Side-chain changes in an antibody Fv modelled against a gamma-butyrobetaine hydroxylase-like domain

The site on this target, a bacterial gamma-butyrobetaine hydroxylase-like N-terminal domain-containing protein, poses a problem of mixed chemistry. Its strands present aliphatic and aromatic side chains alongside serines and a glutamate, with an acidic loop nearby, so a binder has to cover nonpolar surface without stranding polar groups away from water. All structures here are computed, and the effect of each change is inferred from a model's assessment of the interface, not measured.

Target sequence: MASPSSWQPLGEFLVVVWDDGHESYYPLEELRRACPCAGCSGEPDLFGRLSVGPKPQYLPASFQIRSINPIGNYALQPTWMDNHSYGIWTFERLRAICPCQECRSS

Starting Fv: VH: EVQLVQSGAEVKKPGSSVKVSCKASGGTFRDLGISWVRQAPGQGLEWMGGIIIIVDATNYAQKFQGRVTITADESTSTAYMELSSLRSEDTAVYYCARLHGKTNSYPPSWGQGTLVTVSS VL: NFMLTQPHSVSESPGKTVTISCTRSSGNIKKYGVYWYQQRPGSAPTTVIYRNKKRPSGVPDRFSGSIDSSSNSASLTISGLKTEDEADYYCQSRGNSIYTRVFGGGTKLTVL

Folding the sequences together gives this model.
Amino acid sequence: MASPSSWQPLGEFLVVVWDDGHESYYPLEELRRACPCAGCSGEPDLFGRLSVGPKPQYLPASFQIRSINPIGNYALQPTWMDNHSYGIWTFERLRAICPCQECRSS
Amino acid sequence: EVQLVQSGAEVKKPGSSVKVSCKASGGTFRDLGISWVRQAPGQGLEWMGGIIIIVDATNYAQKFQGRVTITADESTSTAYMELSSLRSEDTAVYYCARLHGKTNSYPPSWGQGTLVTVSS
Amino acid sequence: NFMLTQPHSVSESPGKTVTISCTRSSGNIKKYGVYWYQQRPGSAPTTVIYRNKKRPSGVPDRFSGSIDSSSNSASLTISGLKTEDEADYYCQSRGNSIYTRVFGGGTKLTVL
Repeated sequence: MASPSSWQPLGEFLVVVWDDGHESYYPLEELRRACPCAGCSGEPDLFGRLSVGPKPQYLPASFQIRSINPIGNYALQPTWMDNHSYGIWTFERLRAICPCQECRSS
Repeated sequence: EVQLVQSGAEVKKPGSSVKVSCKASGGTFRDLGISWVRQAPGQGLEWMGGIIIIVDATNYAQKFQGRVTITADESTSTAYMELSSLRSEDTAVYYCARLHGKTNSYPPSWGQGTLVTVSS
Repeated sequence: NFMLTQPHSVSESPGKTVTISCTRSSGNIKKYGVYWYQQRPGSAPTTVIYRNKKRPSGVPDRFSGSIDSSSNSASLTISGLKTEDEADYYCQSRGNSIYTRVFGGGTKLTVL
């Protein structure tokens, strides 16, 4: 499995360059709406618990990235300008959702 | 595969500007990242700058900052490089090349080059 | 800001193997990708290796690319050397931004 070598928000995209040389262009709004955290996704957390909070309300700041932190050697954690930072994006998940035709057709 | 065809050779006077075109075919233009690379006589390849079309983002080598402008026109599938305030040292072959972008799973492709001669 | 250093020239006899090195001055070369271009006199460059070790269609399998993380370098290896391989060879890698590119100084390959 390839790992990101760099990542950078550019325009309305997050651009990720992988160590196999591939470049992935993620539309920021689609990335934010696909956030894998329990609150956004409704998936169980590590203890099998579901989020029961209100649905997210999105602002223009919700679709802008403030920073991105690597988590160990397996994931990226964006902090959005609305201060949402709960999504842990594994490299596997990021690569699986790459919108380019090469990644989709594998 | 993307093919790149450039405009013809030009002879320019010092202090003027030149605008070289690079027409792309055989792919989706907006998915391309086009770089401009020059080569003075007897010298190596020198990166000048590039554009990632889908994000409309340009970046220029520091040496050319303020003199070079790179643009793209999606309606004609053509990228442009304009170099202003020409000097005799700017005499070179100017190449466009697809070096990045969503299509980077394919090998880079190069235009044929455009000779720009700057003489008084 | 970084440099890619190549030998100025290399030479070898037909049928032999030559290796051209490309050393990156800063940043882990494995993270940025390496590309190799062949340029014959009077012609545009053509790609012989991309994304470290991939060969474009039509490039013979005697061309190969490799990365050595310990020396922070890449290598282009040409086996079964032929007289038509005589050309200038450039390595190229990405800078810190996704659109910055840097070329090595080039290596003149002579086949004697």

Numbering is sequential along each chain and follows no antibody scheme. Binder residues carry the prefix VH or VL, and residues without one belong to the target. Each step is made from and compared with the reference, the best design up to that point.

Step 1. VH G101K + VL I98P alters both third CDR loops. The glycine hydrogen-bonds to E23 through its backbone, and the isoleucine rests against L10, V15 and V17. The modelled interaction gets much weaker, and no reliable pose emerges. Lysine may crowd one loop or proline may bend the other, but their effects cannot be separated.

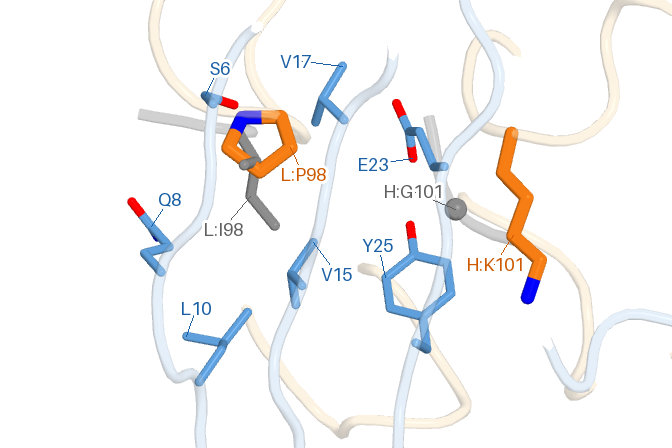
VL I98P and VH G101K near target L10, V15, V17 and E23, with old side chains in gray, new ones in orange and target residues in blue. Dashes in these pictures mark polar contacts in a single prediction; only those that persist from model to model count as bonds in the text.

Step 2. VH G101L puts a branched hydrocarbon on the CDR-H3 residue whose backbone binds E23. This is predicted to be highly damaging. The Fv can no longer be placed with confidence, so contacts offer no explanation, though a bulky nonpolar group may sit poorly near the glutamate.

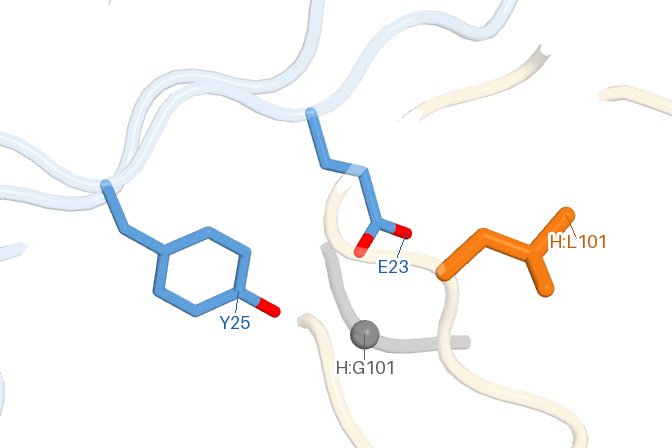
VH G101L with target E23 and Y25.

Step 3. In VH N104S + VL I98R, the outgoing asparagine lies against E23 and hydrogen-bonds to the backbone of G21 and E23, while the isoleucine covers L10, V15 and V17. Predicted affinity is far lower, and the pose is uncertain. A charge facing that aliphatic patch is a plausible cause, but the serine may contribute.

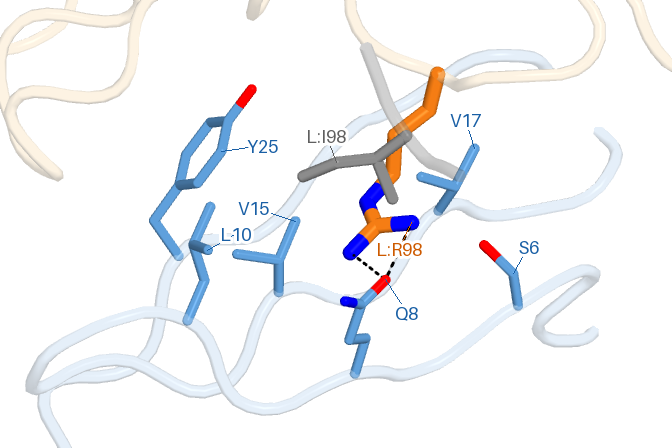
VL I98R with target L10, V15 and V17.

Step 4. VH G101D introduces a short acidic side chain where the backbone meets E23. The change is predicted to be deleterious, and the model settles on no dependable arrangement. In this sequence context, repulsion from E23 or lost loop flexibility could be responsible.

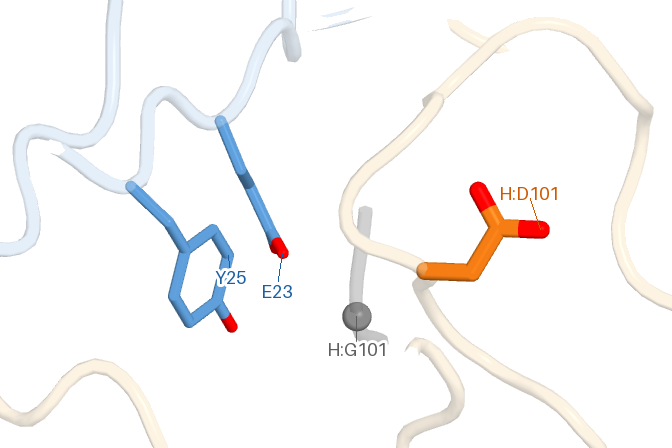
VH G101D beside target E23 and Y25.

Step 5. VH I52M + VL R94N replaces a CDR-H2 isoleucine touching Y25 and a CDR-L3 arginine that hydrogen-bonds to S5 and S6 and leans on V17. The pair is predicted to be neutral, and the start remains the reference. Methionine still meets Y25, whereas asparagine only grazes V17. The bonds to the serines seem dispensable, unless the methionine offsets their loss.

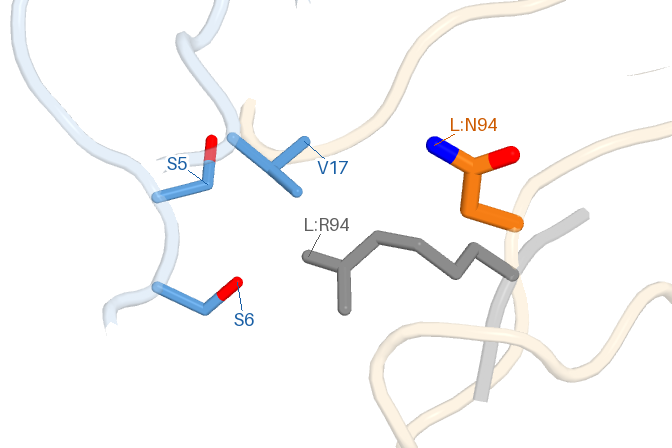
VL R94N with target S5, S6 and V17.

Step 6. VH G101V + VH N104D changes two CDR-H3 residues that hydrogen-bond to E23, the asparagine also reaching G21. The modelled interaction becomes far weaker, leaving no trustworthy pose. Valine may restrict the loop, and aspartate brings negative charge toward E23, but neither is tested alone.

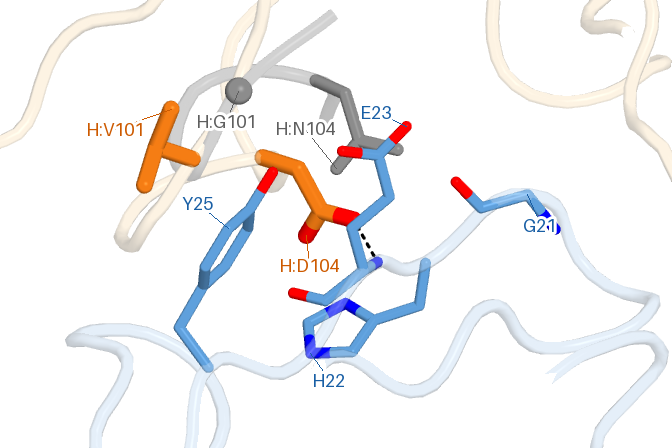
VH N104D and VH G101V with target G21, H22, E23 and Y25.

Step 7. VL G33A adds a methyl group at a CDR-L1 position with no consistent target contact. Predicted affinity is much higher, and this variant becomes the reference. The alanine just brushes the loop of D19, D20 and G21, and VL N96 gains a backbone hydrogen bond to S6. Such light contact hardly accounts for so large an effect, so alanine may also steady CDR-L1 by limiting its backbone freedom.

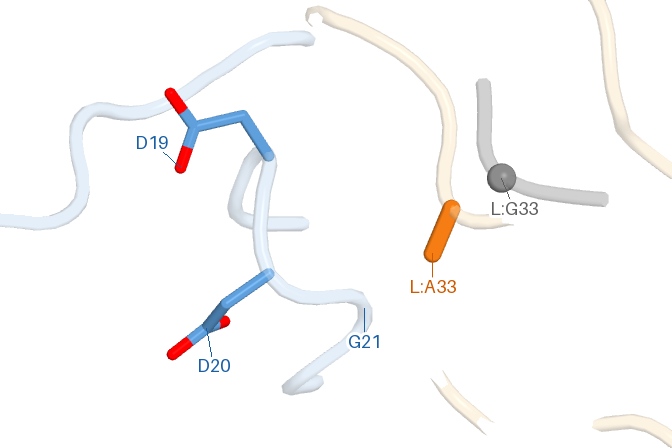
VL G33A with target D19, D20 and G21.

Step 8. VL Y99F removes the hydroxyl from a CDR-L3 ring that lies against L10. The change is predicted to be beneficial and is carried forward. Phenylalanine stays on L10, while Y25 gains a contact from VH V55 and a hydrogen bond from the backbone of VH G101. A wholly nonpolar ring probably suits the leucine better, having no hydroxyl to strip of water.

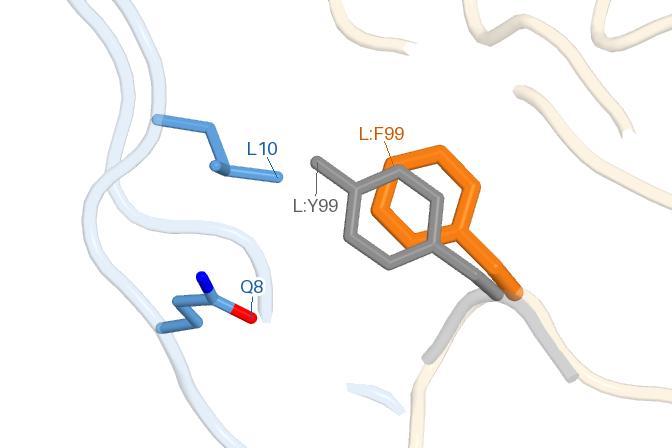
VL Y99F with target Q8 and L10.

Step 9. VH I52L moves the branch point of a side chain in contact with Y25. Predicted affinity is essentially unchanged, and the reference stands. Leucine also reaches Y25, although the two contacts gained in step 8 disappear. Together with step 5, this suggests that nonpolar character matters more here than exact shape.

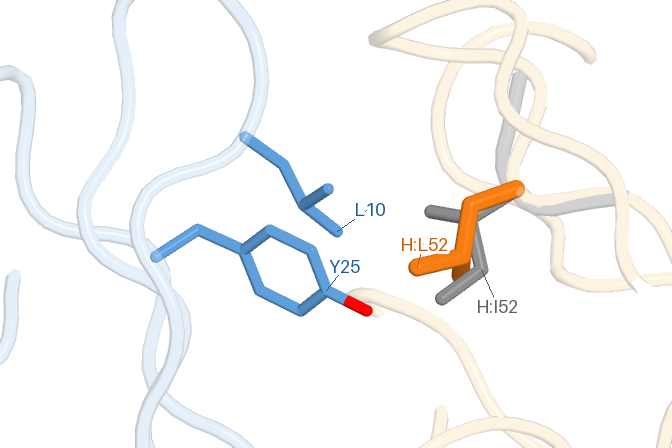
VH I52L with target L10 and Y25.

Step 10. VH V55M lengthens a CDR-H2 side chain set among L10, F13 and Y25. The modelled interaction gets weaker. Methionine keeps those partners and adds V15, and VL R94 gains a salt bridge to E23. However, VH I54 leaves Y25, and VL R51 no longer rests on G21 and H22. The longer chain appears to shift the fit at the expense of other residues.

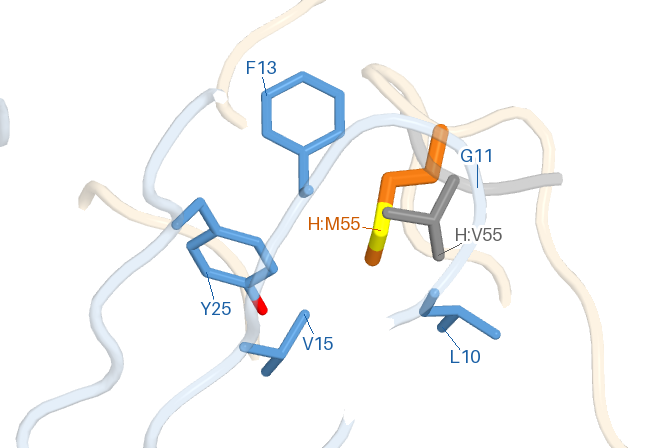
VH V55M among target L10, F13, V15 and Y25.

Step 11. VH N104G + VL R94H removes an amide that binds the G21 backbone and touches E23, and replaces the arginine serving S5, S6 and V17. The combination is predicted to be tolerated, without gain, and is not kept. Glycine makes no lasting contact, and histidine lies against G21. VH A57 picks up L10 and VL I98 picks up S6, while other contacts to S5, S6 and Y25 lapse. Neither original side chain seems essential, perhaps because the interface readjusts.

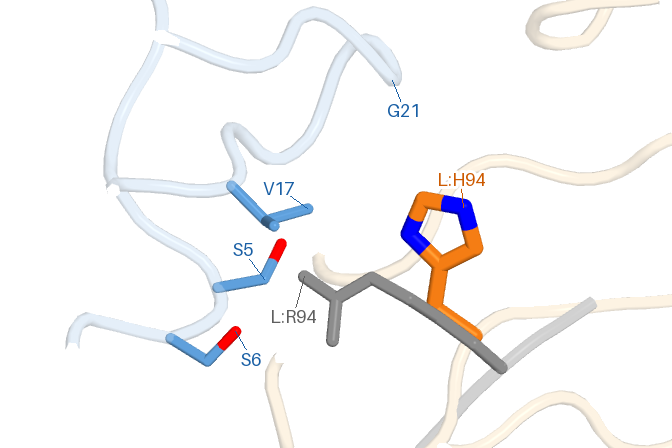
VL R94H with target S5, S6, V17 and G21.

Step 12. VH G101D + VH S105K places opposite charges in CDR-H3, where the glycine backbone bonds to E23 and Y25 and the serine touches E102 on a target helix. The pair is predicted to be advantageous and joins the reference. Aspartate keeps only the backbone bond to E23, and lysine lies along Q101. VH H100 now meets E23, VH N104 hydrogen-bonds to H22 and VH A57 reaches L10, while VH V55 loses Y25 and VL R94 loses its bonds to S5 and S6. Given step 4, the lysine may balance the aspartate's charge, or the intervening VL changes may help accommodate it. Neither change can take the credit alone.

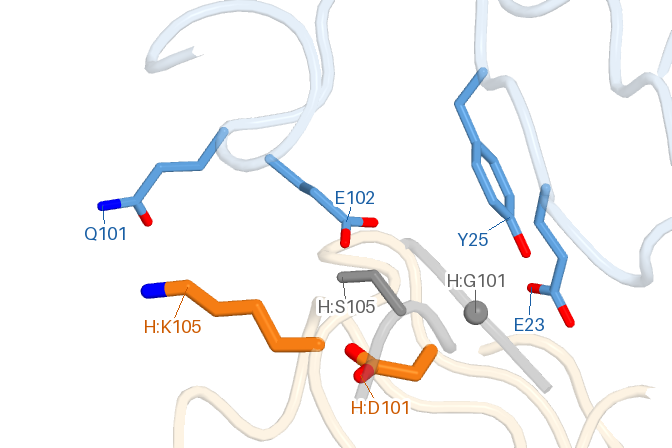
VH G101D and VH S105K with target E23, Y25, Q101 and E102.

Step 13. VL R51Y replaces a CDR-L2 arginine that forms a salt bridge with D20, hydrogen-bonds to its backbone and lies over G21 and H22, close to the like charge of R95. Predicted affinity is sharply lower. Tyrosine touches D20 and G21 without polar bonds. VL K31 loses its backbone bond to S5, VL I98 trades S6 and W7 for L10, and VH H100 gains a hydrogen bond to E23. The rigid ring may fit this loop badly and displace VL.

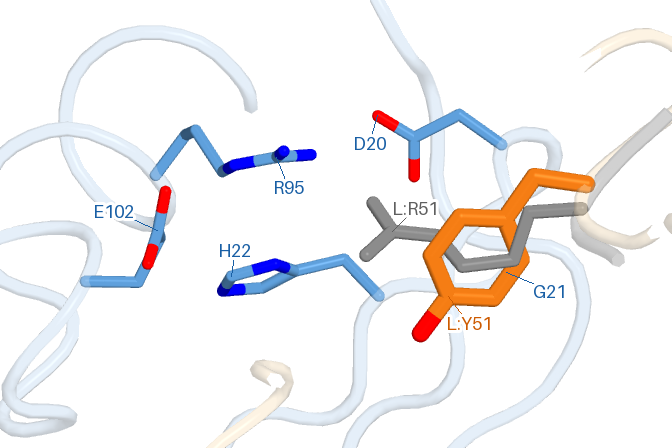
VL R51Y with target D20, G21, H22 and R95.

Step 14. VL R51Q exchanges the same arginine, the partner of D20, for an uncharged amide. The modelled interaction is about as strong as before, and arginine is retained. Glutamine contacts only G21, so the salt bridge seems to offer little net benefit, possibly because repulsion from R95 offsets it. This points to tyrosine's shape as the likelier problem in step 13.

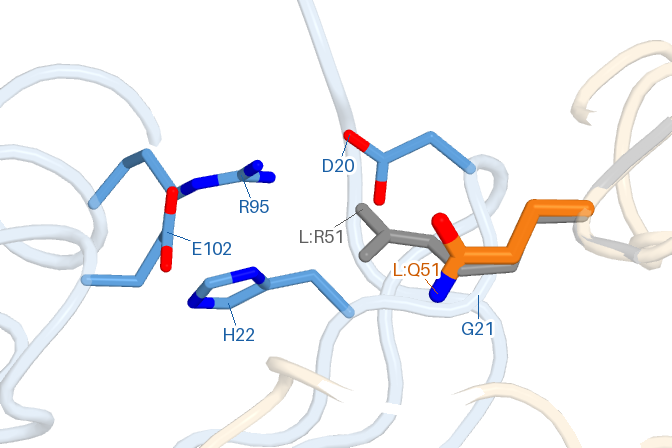
VL R51Q with target D20, G21, H22 and R95.

Step 15. VL A33G + VL I98D removes the methyl that skims D19, D20 and G21 and puts an acid in place of the isoleucine now spanning S6, W7, V15 and V17. The result is predicted to be severely deleterious, with no well-defined pose. Reversing step 7 is probably costly, as is pressing a carboxylate against valines, but their shares are unknown.

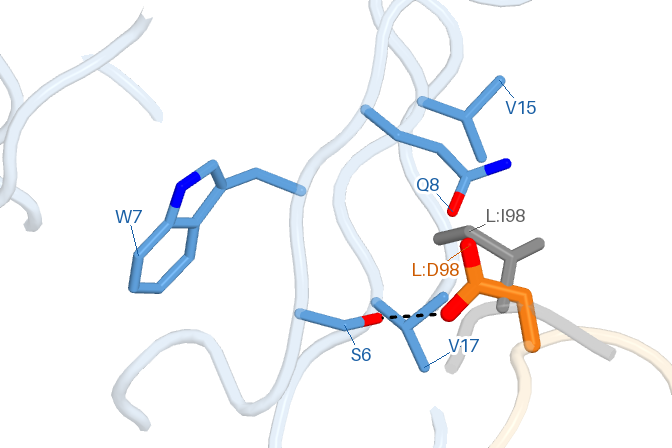
VL I98D with target S6, W7, V15 and V17.

Step 16. VH N104Q adds a methylene to an asparagine that hydrogen-bonds to H22 and the E23 backbone and nestles among H22, E23, C100 and E102. Predicted affinity is lower. Glutamine keeps the bond to E23 but loses the bond to H22 and the contact with E102, while VH K102 gains F13. Since glycine is tolerated in step 11, awkward extra length may matter more than the missing bond.

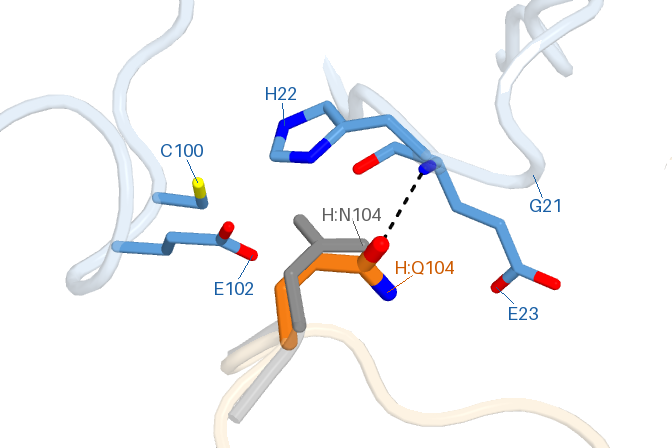
VH N104Q with target H22, E23, C100 and E102.

Step 17. VL I98F substitutes an aromatic ring for the isoleucine on S6, W7, V15 and V17. The change is predicted to be damaging. Phenylalanine keeps both valines but exchanges S6 and W7 for L10 and E23. VH I54 loses Y25, VH A57 loses L10 and VH D101 loses its bond to E23, although VH H100 bonds to E23 and VH K102 reaches F13. The ring is probably too large to fit without disturbing VH.

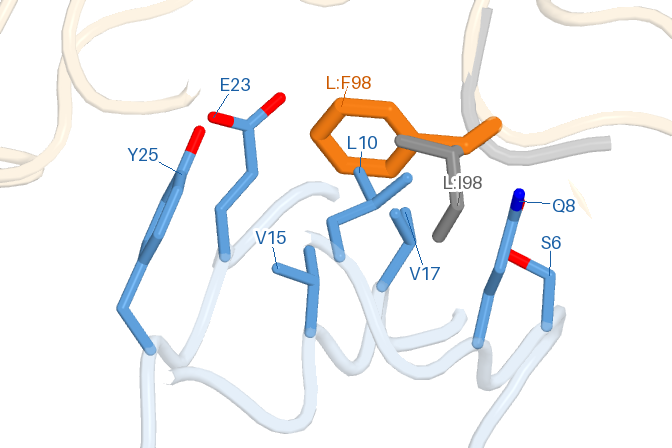
VL I98F with target L10, V15, V17 and E23.

The best design in the series is that of step 12, which carries VH G101D + VH S105K + VL G33A + VL Y99F. Its predicted affinity is far higher than that of the start, and its interface is modelled with confidence.

Final Fv: VH: EVQLVQSGAEVKKPGSSVKVSCKASGGTFRDLGISWVRQAPGQGLEWMGGIIIIVDATNYAQKFQGRVTITADESTSTAYMELSSLRSEDTAVYYCARLHDKTNKYPPSWGQGTLVTVSS VL: NFMLTQPHSVSESPGKTVTISCTRSSGNIKKYAVYWYQQRPGSAPTTVIYRNKKRPSGVPDRFSGSIDSSSNSASLTISGLKTEDEADYYCQSRGNSIFTRVFGGGTKLTVL

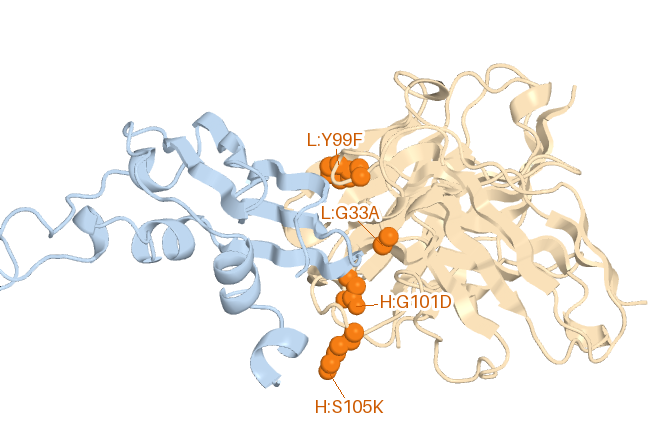
The whole final complex, with the target in pale blue, the binder in pale orange and side chains that differ from the start as orange spheres.

On this target, the predictions favor closely sized nonpolar side chains over the strands. VH I52, VH I54 and VH V55 together cover Y25, F13 and L10, VL I98 covers V15 and V17, and phenylalanine is preferred to tyrosine at VL 99, against L10. VH 52 accepts similar hydrophobic residues, but methionine at VH 55 and phenylalanine at VL 98 are disfavored. Proline and charged residues at VL 98 also appear best avoided, although each is seen only alongside another change.

Around the acidic loop, the predictions strongly favor alanine over glycine at VL 33, and a flexible polar residue, arginine or glutamine, over tyrosine at VL 51. In CDR-H3, which runs along H22 and E23, they prefer asparagine to glutamine at VH 104. VH 101 binds through its backbone and fares badly as leucine. Aspartate there is favored only in the design that also carries VH K105, VL A33 and VL F99, so these are best kept together.